A phenylalanine on a loop of the target anchors this site, with side chains from three helices of a 65-residue minibinder gathered around its ring. The target is the F5/8 type C domain of discoidin-1 subunit A from Dictyostelium discoideum. All structures and changes in binding described here are predicted, not measured.

Target sequence: STQGLVQLLANAQCHLRTSTNYNGVHTQFNSALNYKNNGTNTIDGSEAWCSSIVDTNQYIVAGCEVPRTFMCVALQGRGDADQWVTSYKIRYSLDNVSWFEYRNGAAVTGVTDRNTVVNHFFDTPIRARSIAIHPLTWNGHISLRCEFYTQ

Starting binder: MIKFTDKEFLEAVKYLQENEEKIYIAQEVIYRFRGESVRTTVFLAYLLVKAGYTLESIKKELLKQ

Predicted starting complex, target first:
Amino acid sequence: STQGLVQLLANAQCHLRTSTNYNGVHTQFNSALNYKNNGTNTIDGSEAWCSSIVDTNQYIVAGCEVPRTFMCVALQGRGDADQWVTSYKIRYSLDNVSWFEYRNGAAVTGVTDRNTVVNHFFDTPIRARSIAIHPLTWNGHISLRCEFYTQ
Amino acid sequence: MIKFTDKEFLEAVKYLQENEEKIYIAQEVIYRFRGESVRTTVFLAYLLVKAGYTLESIKKELLKQ
Repeated sequence: STQGLVQLLANAQCHLRTSTNYNGVHTQFNSALNYKNNGTNTIDGSEAWCSSIVDTNQYIVAGCEVPRTFMCVALQGRGDADQWVTSYKIRYSLDNVSWFEYRNGAAVTGVTDRNTVVNHFFDTPIRARSIAIHPLTWNGHISLRCEFYTQ
Repeated sequence: MIKFTDKEFLEAVKYLQENEEKIYIAQEVIYRFRGESVRTTVFLAYLLVKAGYTLESIKKELLKQ
């Protein structure tokens, strides 16, 4: 359970960068958990971050000004289309120079639909200033909403 | 109410995505005004950056509210 944990992205304690964005209305600005757009806009943005390139070189990185203890990553699909990440790996860094792969790069199970949030509690809390989700497999496209929790 | 066209919005996003500080300002504004649409809050962030606000000044001004 994430009860009692603190959301790092929703509270702007960490900020997201992306490898690529599909376009200006498919960026990390739309990636908050449970984000719903205003369906009445003629230029509607996606209910997710969506990459422009669909391969295993894509990522979304949370960067924090000070080190944080990451307890959990939450993943969600795209709310307005049948697109979601079905597995991913986690990389992290304390100094933003040396990067490490959680579980030696083993795949973490993602989601299987648009809106169900799947939480992955790390085997041991991760101390880092940056933590990245690297999609490995997906349905439709690389599209996701996400959150990171600290204590 | 802030009025702007789709073209103005897309240019604002392009501008904000140019570097890390602008990206982070946009996310701060989205957080602080999350009752508003992301489209509107992103455009507000664009206007604030154009007016000379930095990430630090945004944090200070919005924390008071």

Each variant is made from, and compared with, the baseline, meaning the best design so far. Substitutions always belong to the binder.

## Variant 1

Following Tyr24Glu, Val42Leu and Leu48Glu, the binder is predicted to bind far more weakly. Binder Tyr24 lies against target His15 and hydrogen-bonds to target Arg17. Glutamate loses that bond and sits near target Glu65, suggesting charge repulsion. Binder position 42 still meets target Phe29, and position 48 stays outside the interface.

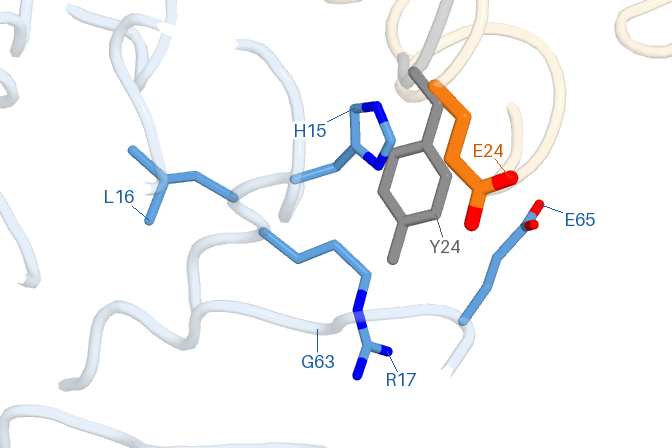
Tyr24Glu near target His15, Arg17 and Glu65, with the old side chain gray, the new one orange and target residues blue. Throughout, dashed lines are the polar contacts of just the one model drawn; the discussion ignores those that don't recur across predictions.

## Variant 2

The expected effect of Ile23Ser and Val42Ile on affinity is negligible. Binder Ile23 only grazes the target, whereas serine hydrogen-bonds to target Gln28. Both new residues touch target Phe29. Binder Glu20 loses its salt bridge to target Arg17, perhaps offsetting the new bond.

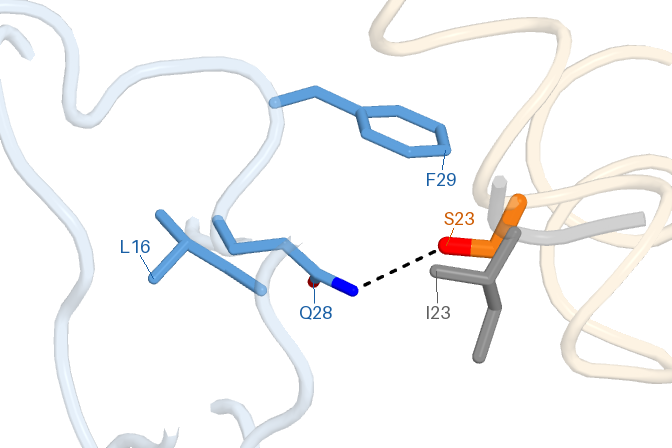
Ile23Ser beside target Leu16, Gln28 and Phe29.

## Variant 3

Ile23Ser with Tyr24Glu is predicted to reduce affinity slightly. Serine again bonds to target Gln28, while glutamate touches target His15 but lacks tyrosine's bond to target Arg17. This milder result suggests that Tyr24Glu need not explain the whole loss in variant 1.

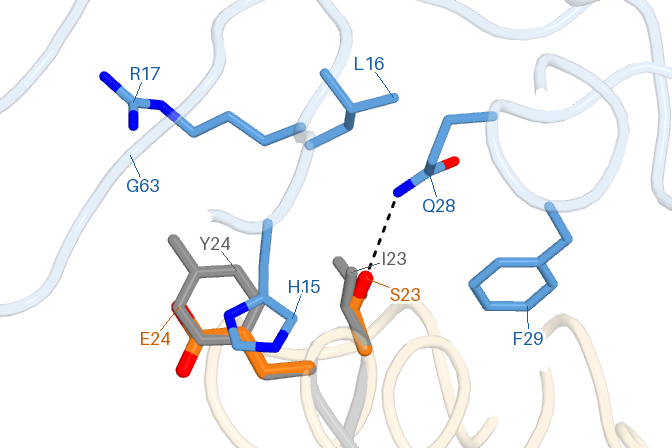
Tyr24Glu and Ile23Ser with target His15, Arg17, Gln28 and Phe29.

## Variant 4

The variant carrying Asp6Val, Phe9Asn and Val13His is a weaker binder in the model. Valine cannot reproduce aspartate's side-chain hydrogen bond to target Thr42. Asparagine bonds to the backbone of target Ile43 but gives up the ring's contact with target Val25, which the histidine now reaches. The new contacts apparently fail to repay what the first helix loses.

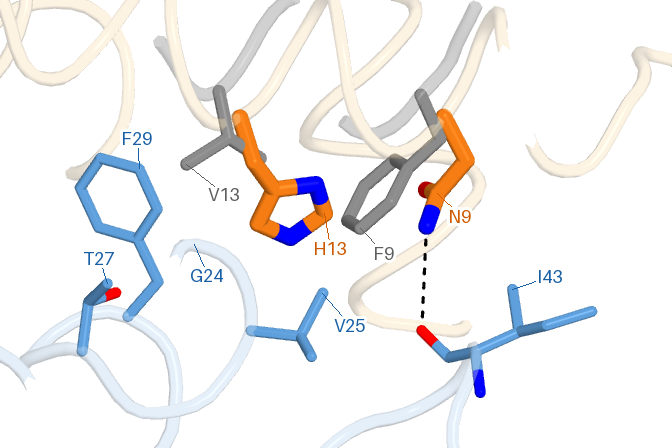
Val13His and Phe9Asn with target Gly24, Val25 and Ile43.

## Variant 5

Following Ile23Ser, Ile30Val and Arg32Lys, predicted binding is far stronger, and this design becomes the baseline. Serine bonds to target Gln28, the shorter valine only brushes target Phe29, and position 32 makes no lasting contact. Binder Tyr31 shifts from target Asn11 and Ala12 toward target Leu9 and Ala32. Smaller side chains may let the second helix settle better, but no single substitution can take the credit, and Ile23Ser brings no gain in its earlier pairings.

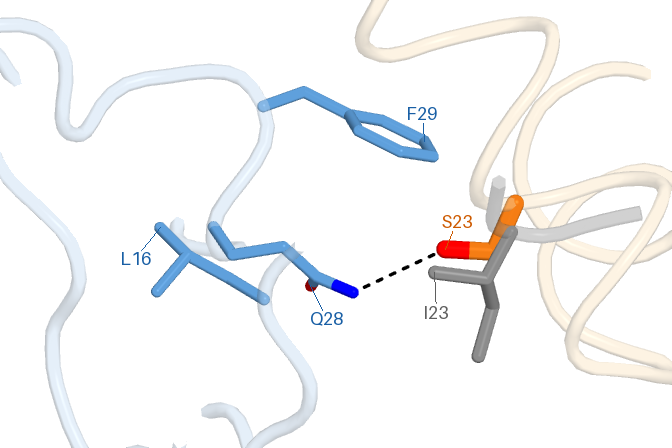
Ile23Ser with target Leu16, Gln28 and Phe29.

## Variant 6

The computed effect of Gln27Leu, Arg34Ile and Lys59Ile on affinity is severely detrimental. In the baseline, binder Gln27 and Lys59 hydrogen-bond to the target backbone at Leu16 and Ala12, respectively. Hydrocarbon side chains cannot do this, which is a plausible cause, although the variant cannot be placed reliably enough to read its contacts.

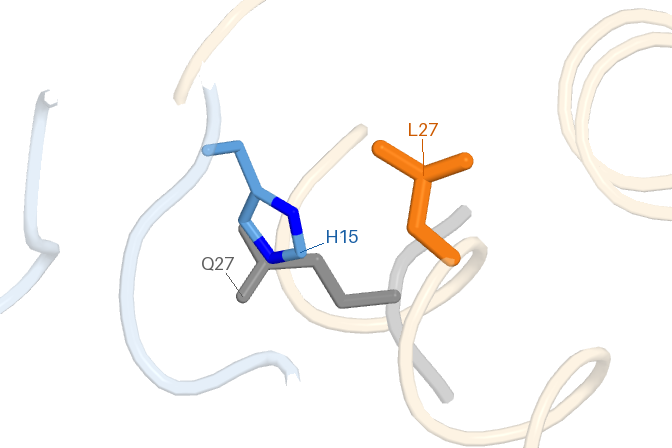
Gln27Leu near target His15, with the old binder laid onto the new pose.

## Variant 7

Val13Asn, Tyr31Phe and Val42Met are predicted to reduce affinity greatly. Phenylalanine keeps target Leu9 and Ala32 but loses target Ala10. Asparagine touches target Gly24 and Val25, and methionine stays on target Phe29. These modest contact changes do not readily explain so large a loss.

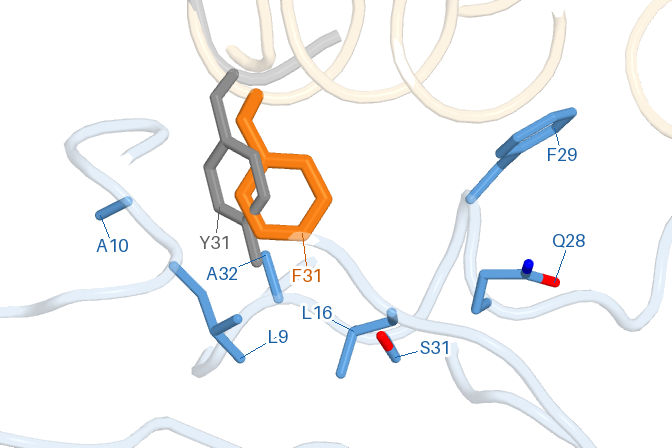
Tyr31Phe among target Leu9, Ala10 and Ala32.

## Variant 8

With Val13Thr, Tyr31Thr and Ser37Asn, the design is a weaker predicted binder. Binder Thr13 gains a hydrogen bond to the backbone of target Gly24, and binder Asn37 bonds to target Asn38 and Asp44. However, the short threonine at position 31 loses target Leu9 and Ala32, and binder Ser23 releases target Gln28. Added hydrogen bonds need not improve an interface.

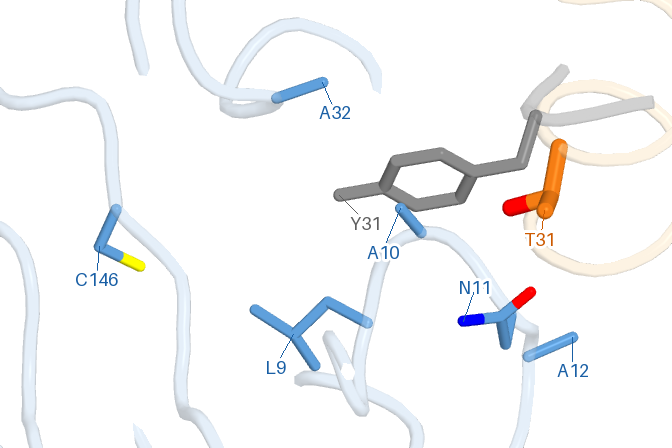
Tyr31Thr with target Leu9, Ala10, Ala12 and Ala32.

## Variant 9

Following Glu28Leu and Glu36Met, the binder is expected to bind slightly more strongly, and both substitutions are carried forward. Leucine gives up a hydrogen bond to target His15 but stays against target Ala12, a suitably nonpolar partner. Binder Tyr24 gains contacts with target Ala12 and Glu65, including a bond to the alanine's backbone. Position 36 has no stable target contact, and its share of the gain is unknown.

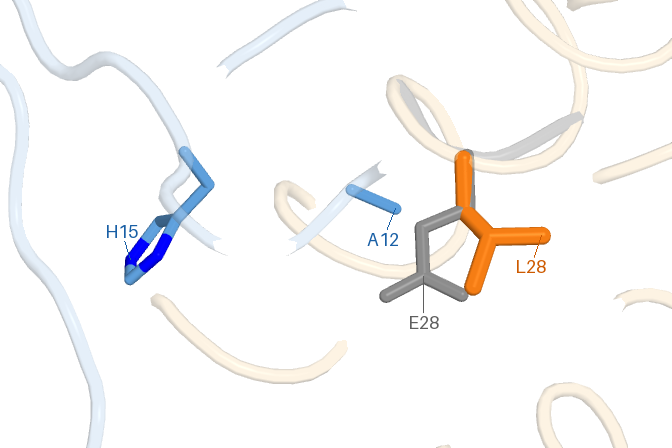
Glu28Leu beside target Ala12 and His15.

## Variant 10

From Lys22Arg and Ser37Pro, essentially no effect on affinity is expected. Position 22 stays clear of the target. Proline meets target Thr40, and binder Arg39 bonds to target Thr40 and Thr42, while binder Leu10 leaves target Ile43. The baseline stands.

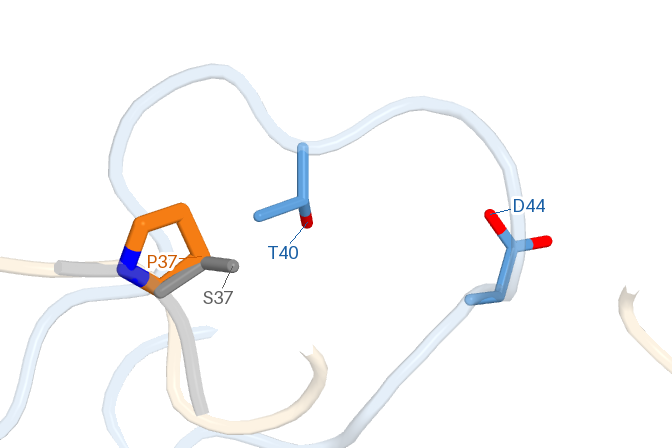
Ser37Pro with target Thr40 and Asp44.

## Variant 11

Glu20Asp, Tyr24Glu and Ala26Met are predicted to reduce affinity sharply. They remove the tyrosine resting on target Ala12, His15 and Glu65, shorten an acid near target Arg17, and enlarge a residue facing target Phe29. Lost packing and crowding are both possible, but the model gives no trustworthy arrangement to check.

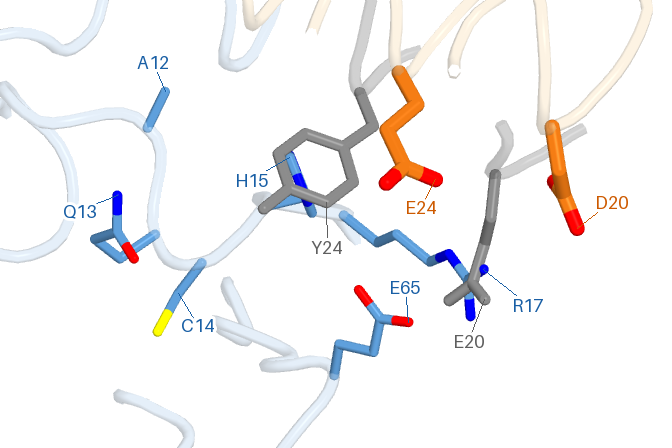
Tyr24Glu and Glu20Asp with target Ala12, His15, Arg17 and Glu65.

## Variant 12

The variant with Lys22Arg and Phe43Tyr is modelled as about as effective a binder as the baseline and is not kept. Neither position engages the target steadily, before or after, which fits a neutral result for two conservative substitutions.

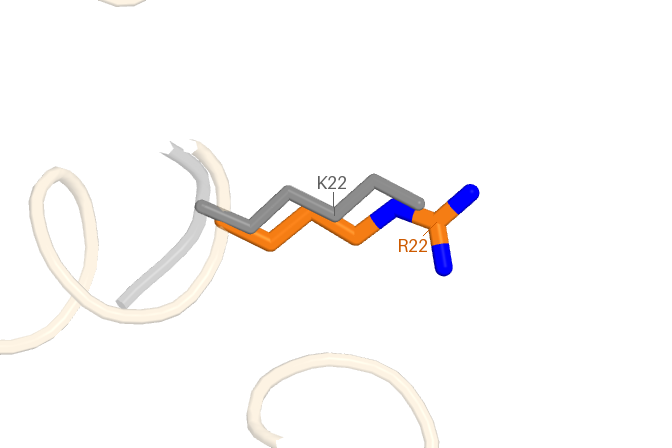
Lys22Arg, with no target residue close enough to draw.

## Variant 13

Following Gln17His, Tyr31Leu and Arg34Trp, computed binding is far weaker. Histidine preserves the hydrogen bond to target Gln28 and the contact with target Phe29. Leucine loses target Leu9 and Ala32, while tryptophan trades a backbone bond at target Leu33 for packing against target Asn34 and Tyr35. Binder Ser23 also loses its bond, so several losses may contribute.

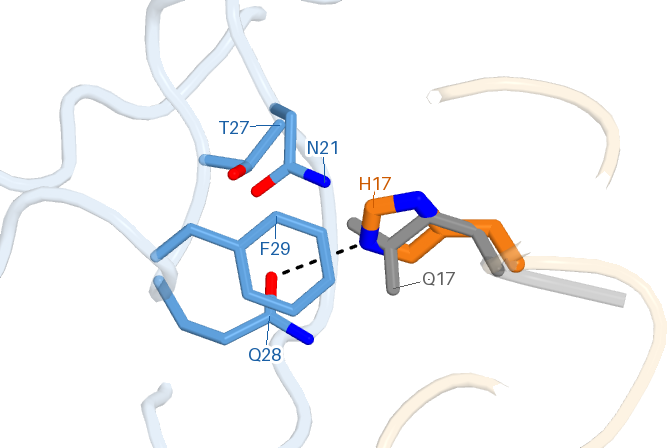
Gln17His with target Thr27, Gln28 and Phe29.

## Variant 14

The predicted effect of Ala26Trp, Val30Phe and Tyr31Phe on affinity is strongly detrimental. Tryptophan still touches target Phe29, but binder Phe30 hardly reaches the target, and binder Phe31 moves to target Asn11 and Ala12. Binder Ser23 loses its bond, and binder Gln27 its packing against target Leu16. The added bulk may displace the second helix.

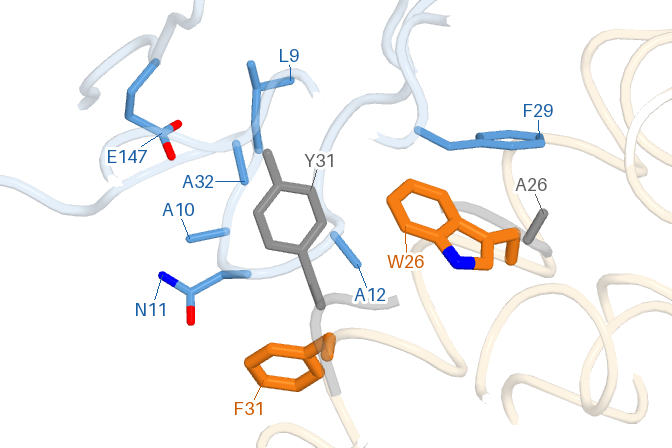
Tyr31Phe and Ala26Trp with target Leu9, Asn11, Ala12 and Phe29.

## Variant 15

Arg34Thr with Gly35Ser is predicted to roughly preserve affinity, leaving the baseline in place. Arginine's bond to the backbone of target Leu33 disappears, and neither new residue holds a target contact. That bond may be dispensable, or balanced by a new salt bridge between binder Arg39 and target Asp44.

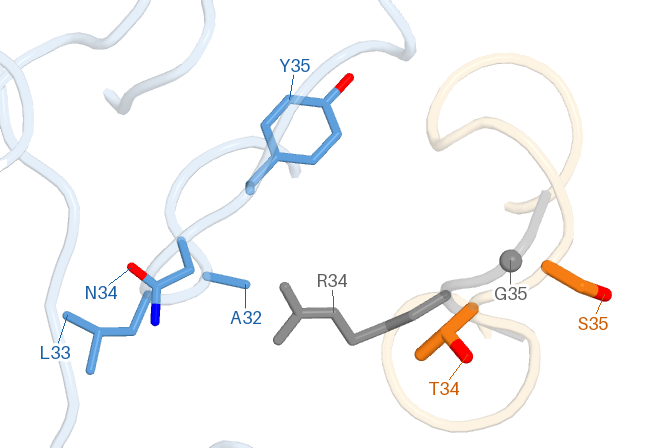
Arg34Thr and Gly35Ser near target Leu33, Asn34 and Tyr35.

## Variant 16

With Lys22Arg, Ser37Pro and Thr41Ser, the design is a slightly stronger predicted binder and becomes the baseline. None of the new residues contacts the target steadily, but binder Phe4, Glu20 and Arg39 gain contacts with target Ile43, Arg17 and Asn41, respectively. Only Thr41Ser separates this design from variant 10, suggesting a small, indirect benefit in this setting.

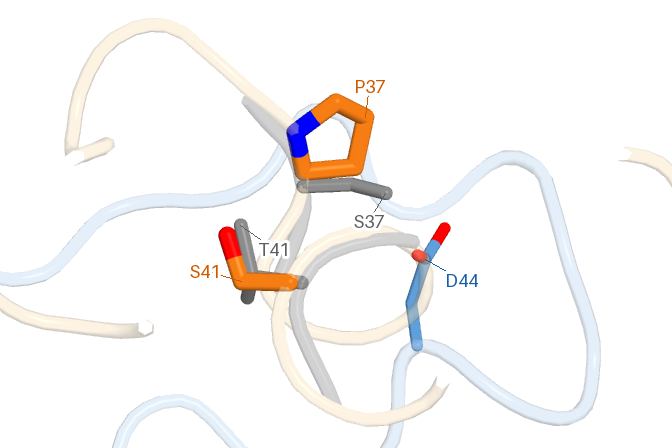
Ser37Pro and Thr41Ser with target Asp44.

## What the target favors

The best design overall combines the substitutions of variants 5, 9 and 16 and is predicted to bind far better than the starting binder.

Final binder: MIKFTDKEFLEAVKYLQENEERSYIAQLVVYKFRGMPVRTSVFLAYLLVKAGYTLESIKKELLKQ

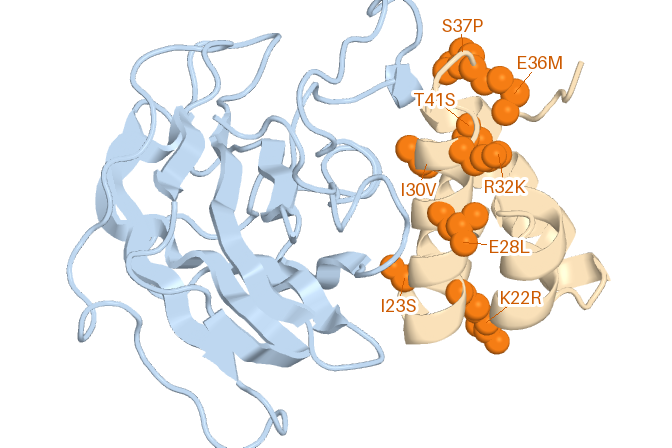
The final complex, with the target pale blue, the binder pale orange and side chains that differ from the start as orange spheres.

The predictions favor compact nonpolar side chains around target Phe29, as at binder Ala26, Val30, Val38 and Val42. Beside them belong hydrogen-bonding residues: binder Gln17 and Ser23 for target Gln28, and binder Gln27 for the backbone of target Leu16.

Tyrosine is favored at binder position 24, against target His15 and Glu65, and at position 31, against target Leu9, Ala10 and Ala32. Every variant replacing either fares worse, though always with other substitutions present. Nonpolar binder Phe9, Leu10 and Val13 cover the patch formed by target Gly24, Val25 and Ile43, while binder Leu28 meets target Ala12. Binder Glu20, Arg39 and Lys59 supply opposite charges for target Arg17, Asp44 and Glu65.

The predictions argue against combinations that put an acid at binder position 24, add bulk at 26 and 30, remove the polar groups at 27 and 59, or make the first helix's nonpolar face polar.